Changing a nanobody against trafficking protein particle complex subunit 2-like protein

The target is trafficking protein particle complex subunit 2-like protein from Pancrustacea, possibly a single domain of it: MVVCIAVVGKDNSPQFIWVANPELELQFHYKIHTSLDIIEEKLCNTGSSEVKKLYLGLLHSTEEYKIYGYATNTKIKLIIIVRTSNVALRDSDVHSMFKKLHKSYVDVVSNPFYIPGDPLVSK

The starting binder is a nanobody: QVQLQESGGGLVQPGGSLRLSCAASGFTFDNYIMSWVRQAPGEGREWVSRILFQLDLIYYADSVKGRFTIARDNVKNTLYLLMDSLKSDDTAVYYCARSDPYYGGRRSRYYWGQGTQVTVSS

Co-folded model of the target and the binder:
């Protein structure tokens, strides 16, 4: 079960955060913050100067959660957090979710009626 | 102008079923977090269900899991809450809400409907 997703801009400002259980939002905001540090470290350590659509895979795993990352050439960072016990959700499923999320982000920011402060909201 | 209009509430016996509707105008559901929230008399709000349609991600509160189902009709731009096996504890005003996600430096905003009363009583 996916419990959190986030889209974070190149300036590390959150553009979109979804937390399945609203009672846990603060807890997941901390997890997003620490995940950004891990993403930055991985991007520095890859040695690649060109990042097209970089699926980073599993960033971190605990007894409760698995945290996955994705970064684009434009330095947009995407984060998906799932329960560790979710054996039905495969790595390829997570990768597909990132592709959908990235496409939704691109569609929103390409809309001529896009308003700053509505990070994945069309019209 | 975002507008949400709930309907379908009423009086029902325990064990009964209802389908609540939320007609939306001024936006499409695809890029938003939609929720059903209820408030019993004299109590605070309880989040019943949330959905992000883009990724088909759905959350149900433990108190309703297995009994309630959230659904949509894209042609009518209408969100539904299908409620089965209703109990007296489900008596509340039910609201449809659109959540704006977290924005850098901005607070989350909610757009609420008027609410529809559900009463479960023998």
């Amino acid at each position: 079960m996916v419990v959190c997703i986030a889209v974070v801009g190149k300036d590390n400002s959150p553009q979109f955060i979804w937390v399945a259980n609203p009672e846990l939002e603060l807890q997941f905001h901390y997890k997003i913050h620490t995940s950004l540090d891990i993403i930055e470290e991985k991007l520095c350590n890859t040695g690649s100067s060109e990042v097209k659509k970089l699926y980073l895979g599993l960033l971190h795993s605990t007894e409760e959660y698995k945290i996955y990352g994705y970064a684009t050439n434009t330095k947009i960072k995407l984060i998906i957090i799932v329960r560790t016990s979710n054996v039905a959700l495969r790595d390829s499923d997570v990768h597909s979710m990132f592709k959908k999320l990235h496409k939704s982000y691109v569609d929103v920011v390409s809309n001529p009626f896009y308003i700053p402060g509505d990070p994945l909201v069309s019209k | 102008q975002v507008q949400l209009q709930e309907s379908g509430g009423g009086l029902v016996q325990p064990g009964g079923s209802l389908r609540l509707s939320c007609a939306a105008s001024g936006f499409t559901f695809d890029n938003y977090i939609m929720s059903w929230v209820r408030q019993a008399p004299g109590e605070g709000r309880e989040w019943v269900s949330r959905i992000l349609f883009q990724l088909d991600l759905i959350y149900y509160a433990d108190s309703v899991k297995g009994r309630f189902t959230i659904a949509r009709d894209n042609v009518k731009n209408t969100l539904y809450l299908l409620m089965d096996s209703l109990k007296s504890d489900d008596t509340a005003v039910y609201y449809c809400a659109r959540s704006d996600p977290y924005y850098g430096g901005r607070r989350s905003r909610y757009y609420w409907g008027q609410g529809t009363q559900v009463t479960v009583s023998s």

The site on the target spans strand residues I5 and Q15 to V19, helical residues including E25, H29 and several from K100 to V108, and nearby loops. Numbering runs sequentially along each chain, without an antibody scheme. All structures and outcomes here come from comparing computed models of the interface, and none is measured.

Each round changes the baseline, meaning the best design so far. Changes are always in the binder, whose three recognition loops are CDR1, CDR2 and CDR3.

Q: Round 1 makes I51A in CDR2 and R106E in CDR3. The starting design has no reliable placement on the target, so the old contacts are unknown. Is this variant worth synthesizing for tighter binding?

A: Yes, likely worth it: predicted binding improves, and both changes enter the baseline. The binder now settles into a pose, yet neither A51 nor E106 touches the target consistently, so contacts do not explain the gain.

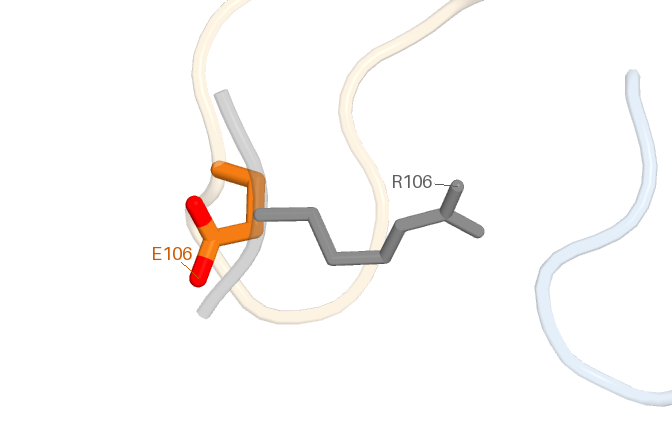
R106E, with the old binder laid onto the new pose, the old side chain gray and the new one orange; target residues, blue in close-ups, are too distant to appear. These views use one predicted model apiece and draw its polar contacts as dashes; the description keeps to bonds found in a majority of the models.

Q: Round 2 pairs R50S in CDR2 with R107K in CDR3. R50 hydrogen-bonds to the backbone of target V19 and A20 and rests against P22, while R107 has no consistent contact. Is affinity enhanced over the baseline?

A: No, predicted affinity is greatly diminished, and no convincing pose remains. Serine is probably too short to replace arginine's hydrogen bonds, though R107K may contribute.

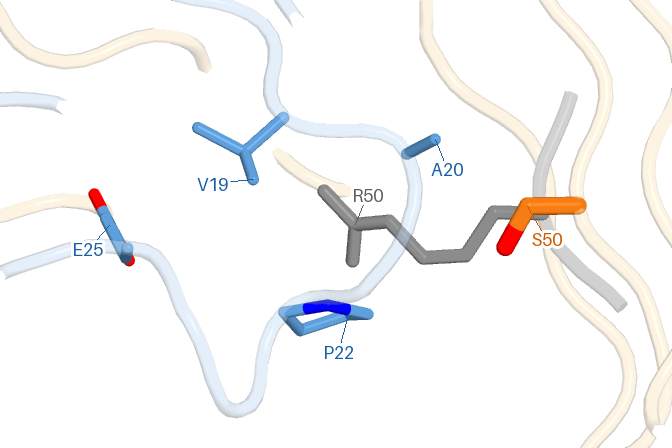
R50S beside target V19, A20, P22 and E25.

Q: Round 3 makes I33F in CDR1 and S108N in CDR3. I33 sits against target W18, and S108 grazes target E25. Is the pair affinity-enhancing, affinity-reducing or neutral?

A: Strongly affinity-reducing, by prediction. The binder loses its defined placement. A phenyl ring may be too bulky beside target W18, but the two changes cannot be separated.

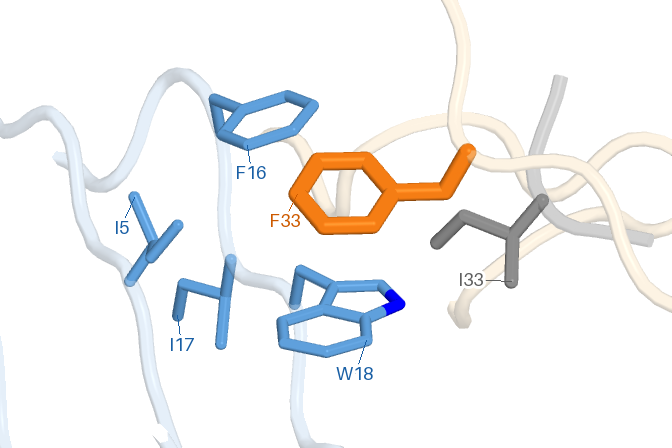
I33F with target I5, F16, I17 and W18.

Q: Round 4 combines L52N in CDR2 with Y110I in CDR3. L52 leans on target F16, and Y110 has no regular partner. Does this sacrifice binding strength?

A: Yes, modelled strength drops, and the pose becomes uncertain. Polar asparagine is plausibly a poorer neighbour for a phenyl ring than leucine, although Y110I could matter indirectly.

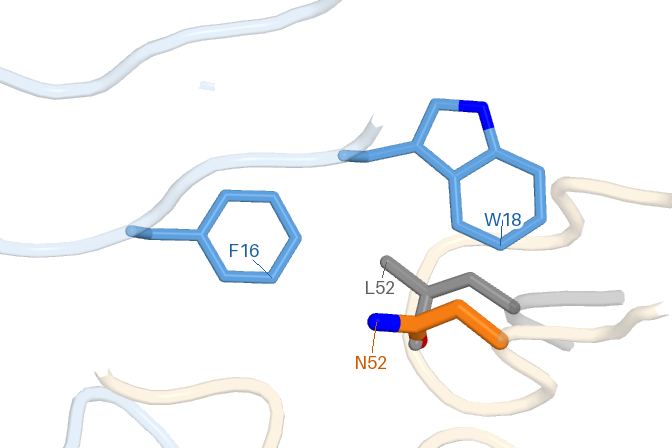
L52N next to target F16 and W18.

Q: Round 5 makes R50G and, in CDR3, Y103M. R50 holds the backbone of target V19 and A20, while Y103 brushes target G117, D118 and P119. Does the pair help or hurt?

A: It hurts predicted binding badly, leaving no dependable pose. Glycine has no side chain to make R50's bonds. Both replacements of R50 point the same way, though each comes with a second change.

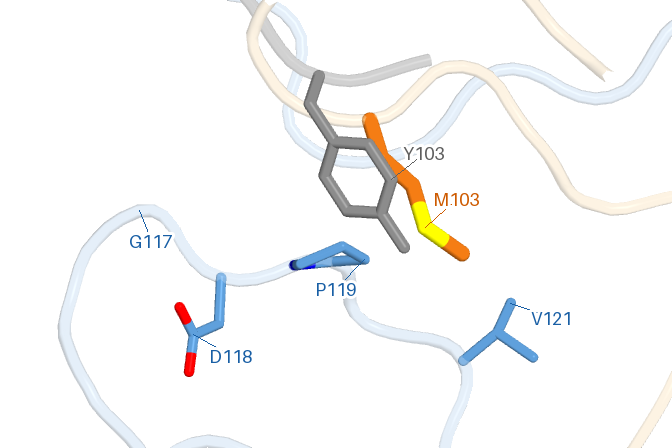
Y103M near target G117, D118, P119 and V121.

Q: Round 6 makes L57Y alone. This CDR2 leucine nestles against target V2, I5 and W18. Is it an upgrade?

A: No, a predicted downgrade, with no trustworthy placement. Those target residues form a hydrophobic patch that may not accommodate a larger ring with a polar tip.

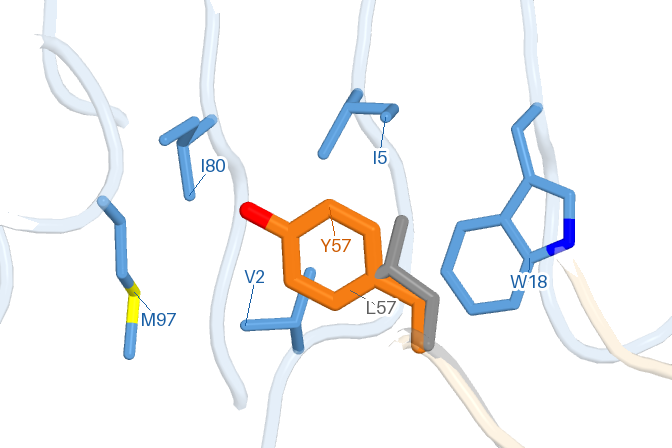
L57Y among target V2, I5, W18, I80 and M97.

Q: Round 7 makes L57R, replacing the same leucine against target V2, I5 and W18. Is this one worth synthesizing for tighter binding?

A: No, it is expected to bind far worse. No clear pose emerges. Burying a long, charged side chain among nonpolar groups is likely to be costly.

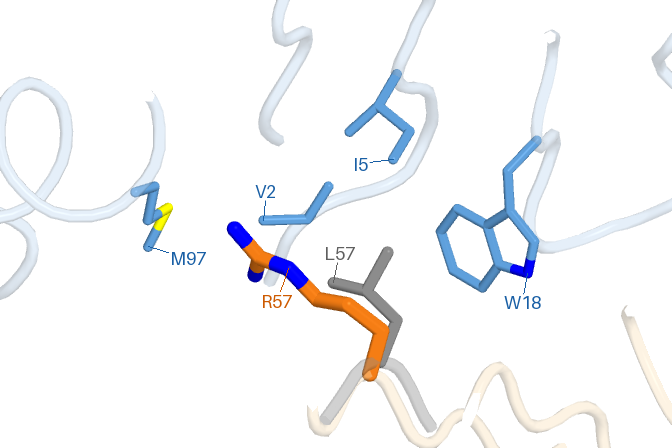
L57R, laid onto the earlier design's pose, with target V2, I5, W18 and M97.

Q: Round 8 joins L52N to P101L in CDR3. Both old residues touch target F16, and P101 also meets target P119. Does the variant show enhanced affinity?

A: No, computed affinity is diminished, and the binder's position is unresolved. Both variants carrying L52N lose ground, consistent with a need for nonpolar surface there. Removing proline could also loosen CDR3.

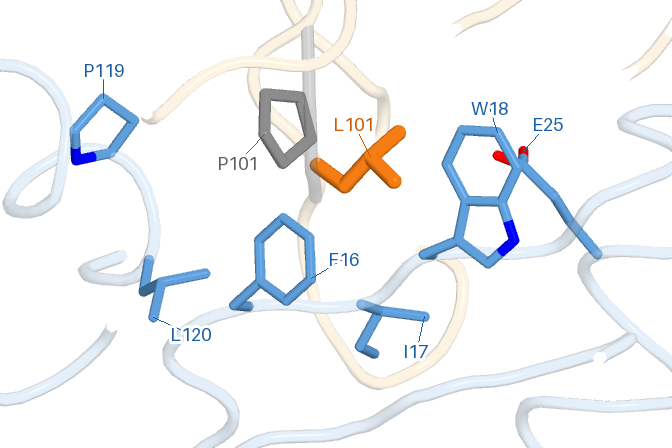
P101L with target F16, I17, W18 and P119.

Q: Round 9 makes L57M, again at the leucine facing target V2, I5 and W18. Is it affinity-enhancing, affinity-reducing or neutral?

A: Sharply affinity-reducing in the model, with no settled pose. Methionine is hydrophobic too, so greasiness alone seems insufficient. The patch may prefer leucine's compact, branched shape to a flexible chain.

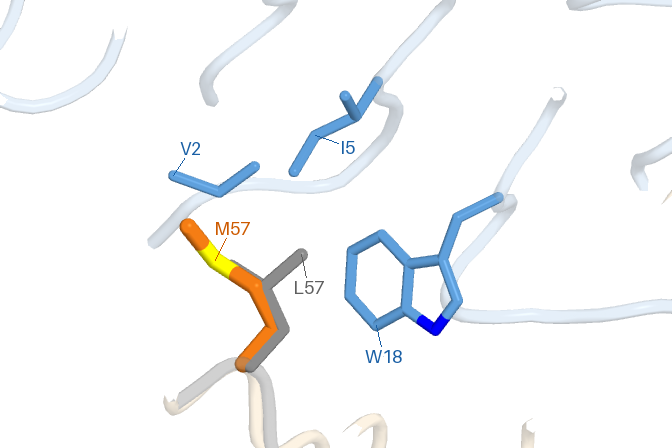
L57M beside target V2, I5 and W18.

Q: Round 10 makes L55I in CDR2 together with Y110E. L55 lightly touches target I5, K100, L101 and S104, while Y110 makes no lasting contact. Is binding strength sacrificed?

A: Yes, predicted strength falls, and the placement turns unreliable. Such faint contacts explain little. Altered branching at 55 or the new charge at 110 could be responsible.

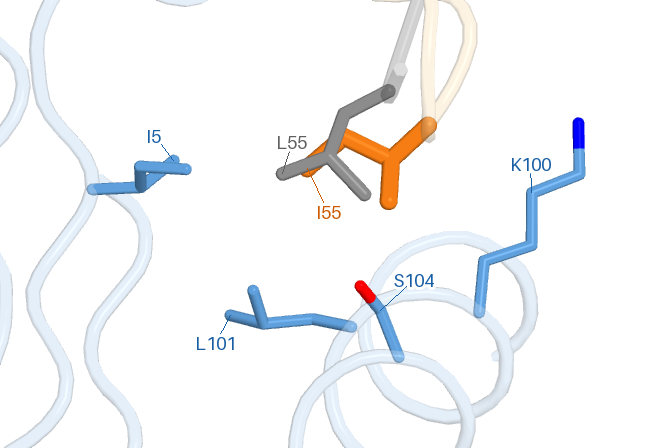
L55I with target I5, K100, L101 and S104.

Q: Round 11 makes Y102Q in CDR3, where tyrosine lies against target I17 and H29. Does it help or hurt?

A: Neither: predicted binding is about the same, and the baseline stays. The pose shifts, Q102 just reaches target P14, and binder I33 picks up target F16. Either the tyrosine contributes little or the rearrangement compensates for its loss.

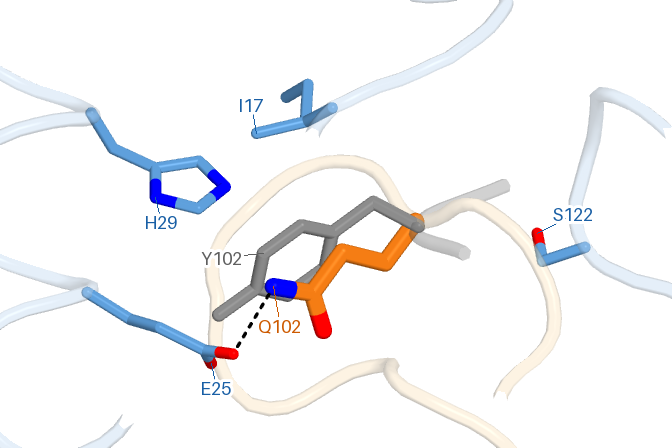
Y102Q with target I17, E25, H29 and S122.

Q: Round 12 makes Y102W, replacing that same tyrosine against target I17 and H29. Is it an upgrade?

A: Yes, a large predicted upgrade, and it joins the baseline. In a shifted pose, W102 packs against target F16, S104, Y105 and V108. Binder N31 loses target V121, and binder P101 loses target P119. The broad indole ring spans strand and helix, which probably outweighs those losses.

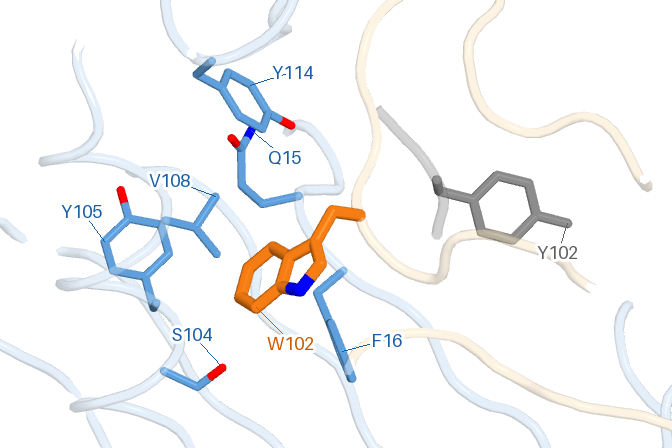
Y102W, with the old binder laid onto the new pose, among target F16, S104, Y105 and V108.

Q: Round 13 pairs L57I with G104F in CDR3. L57 still meets target V2, I5 and W18, and binder G104 has no stable contact. Is the variant worth making for tighter binding?

A: No, it is predicted to bind worse. F104 gains target P14, I17 and H29, while I57 keeps target I5 and W18 but loses V2. Binder Y59 trades target N21 for W18. Isoleucine may fit less well, or the loop may need glycine's flexibility. New contacts do not guarantee a better design.

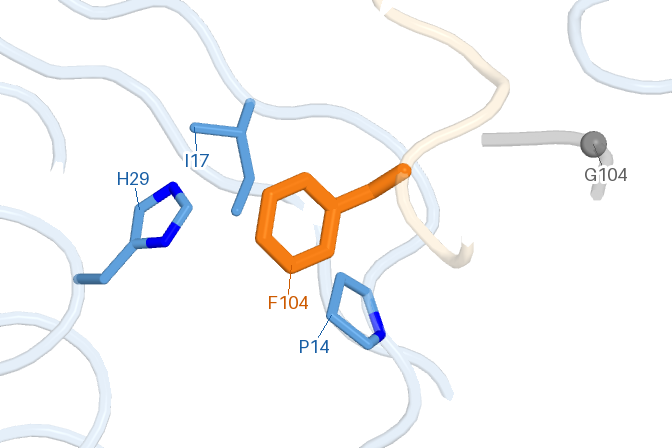
G104F, with the old binder laid onto the new pose, beside target P14, I17 and H29.

Q: Round 14 makes L55G and R107Q. In the current baseline, L55 rests on target K100 and L101, and R107 skims target P116. Is affinity enhanced?

A: No, modelled affinity is much diminished, and the binder has no credible placement. Glycine removes the side chain lying against the helix, a plausible cause, but R107Q may share the blame.

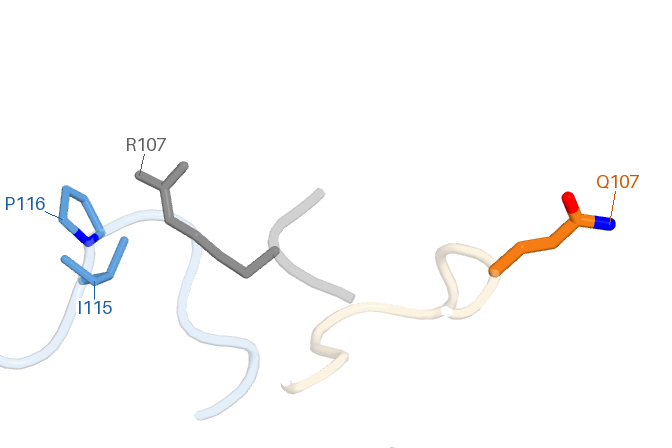
R107Q, laid onto the earlier design's pose, near target I115 and P116.

Q: Round 15 makes L52Y and Y59W, both in CDR2. L52 contacts target F16, and Y59 contacts target A20 and N21. Is the pair affinity-enhancing, affinity-reducing or neutral?

A: Affinity-enhancing, by prediction, and both changes are carried forward. The pose shifts and both positions keep their partners, with Y52 adding target W18 and W59 adding target P22. The larger rings probably cover more of the strand and adjoining loop, though neither can be credited alone.

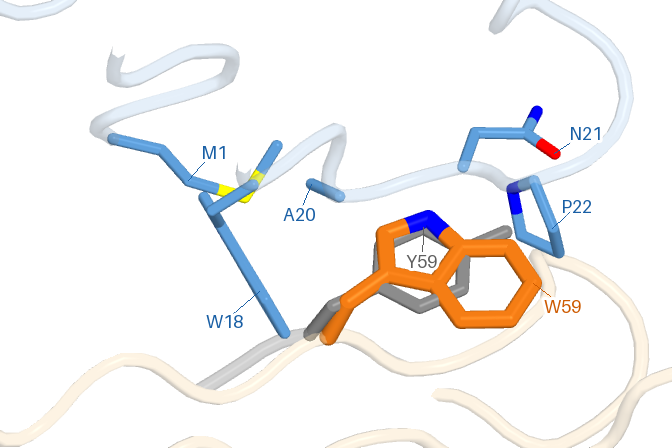
Y59W with target M1, W18, A20, N21 and P22.

Q: Round 16 combines T28N in CDR1 with W102Y. T28 grazes target G117, while W102 sits against target F16, S104, Y105 and V108. Does this sacrifice binding strength?

A: Yes, a great deal of predicted strength is lost. The pose shifts, N28 has no consistent partner, and Y102 only brushes target Q15, V108 and P119. Binder R50 and Y52 both lose target W18. Given round 12, losing tryptophan is the likelier cause.

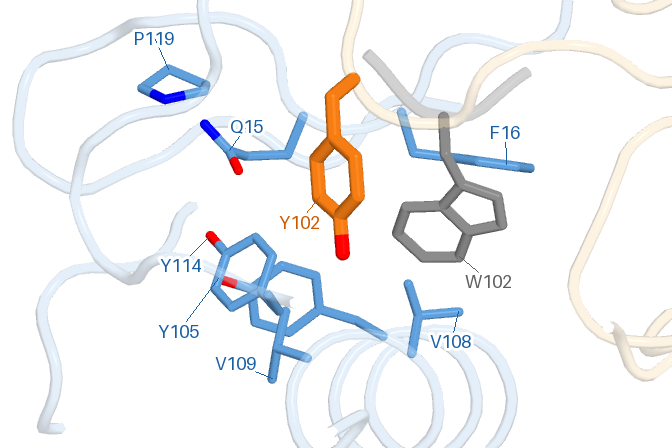
W102Y among target Q15, F16, Y105, V108 and P119.

Q: Round 17 makes F27I in CDR1 along with L57D. F27 has only a glancing contact with target G117, and L57 covers target V2, I5 and W18. Does the pair help or hurt?

A: It hurts severely in the prediction, and no reliable pose survives. Charged aspartate probably suits the hydrophobic patch poorly, in line with the other replacements of L57, although F27I may add to the damage.

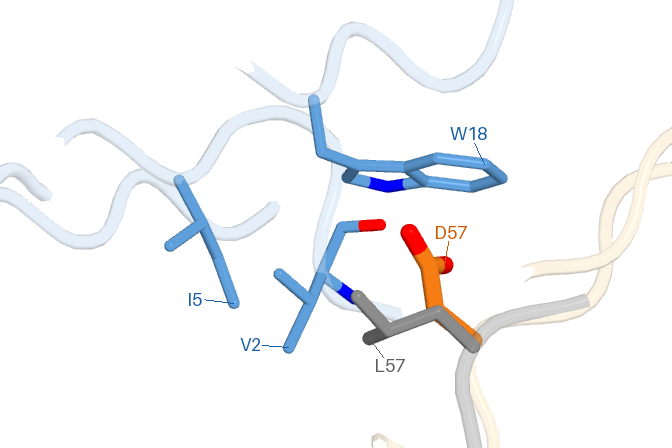
L57D, laid onto the earlier design's pose, with target V2, I5 and W18.

The best design overall comes from round 15 and carries I51A, L52Y, Y59W, Y102W and R106E. Its interface is modelled with confidence, and it is predicted to bind far better than the start.

Its sequence is: QVQLQESGGGLVQPGGSLRLSCAASGFTFDNYIMSWVRQAPGEGREWVSRAYFQLDLIWYADSVKGRFTIARDNVKNTLYLLMDSLKSDDTAVYYCARSDPWYGGERSRYYWGQGTQVTVSS

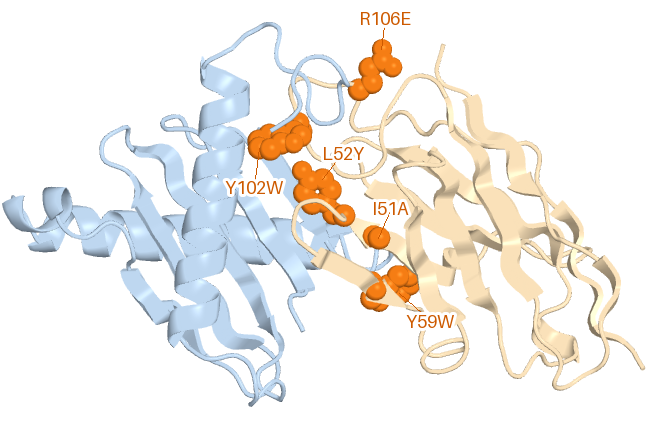
The whole final complex, with the target pale blue, the binder pale orange and side chains that differ from the start as orange spheres.

The predictions favour a binder that covers target F16 and W18 with well-fitted hydrophobic and aromatic side chains. The clearest preferences are tryptophan at binder position 102, bridging target F16 and the helix at S104, Y105 and V108, and leucine at 57, against target V2, I5 and W18. Tyrosine at 52 and tryptophan at 59 are favoured as a pair. Around them, binder I33 meets target W18, L55 meets target K100 and L101, and framework W47 meets target P22.

Polar contacts appear to hold this packing in register. Binder R50 hydrogen-bonds to the backbone of target V19 and A20, while binder P101 and Y103 pair backbone to backbone with target I17 and Q15, respectively. Binder R107 bonds to the backbone of target I17 and forms a salt bridge with target E25. These contacts argue for keeping both arginines and the shape of CDR3, though none of these four positions is tested alone. Binder A51 and E106 are favoured together, for reasons the contacts do not reveal.

The predictions disfavour charge, an aromatic ring or even methionine at binder position 57, and prefer tryptophan to either tyrosine or glutamine at 102. With less certainty, because the changes come in pairs, they also advise against small residues at 50 and 55, asparagine at 52, and phenylalanine at 33 or 104.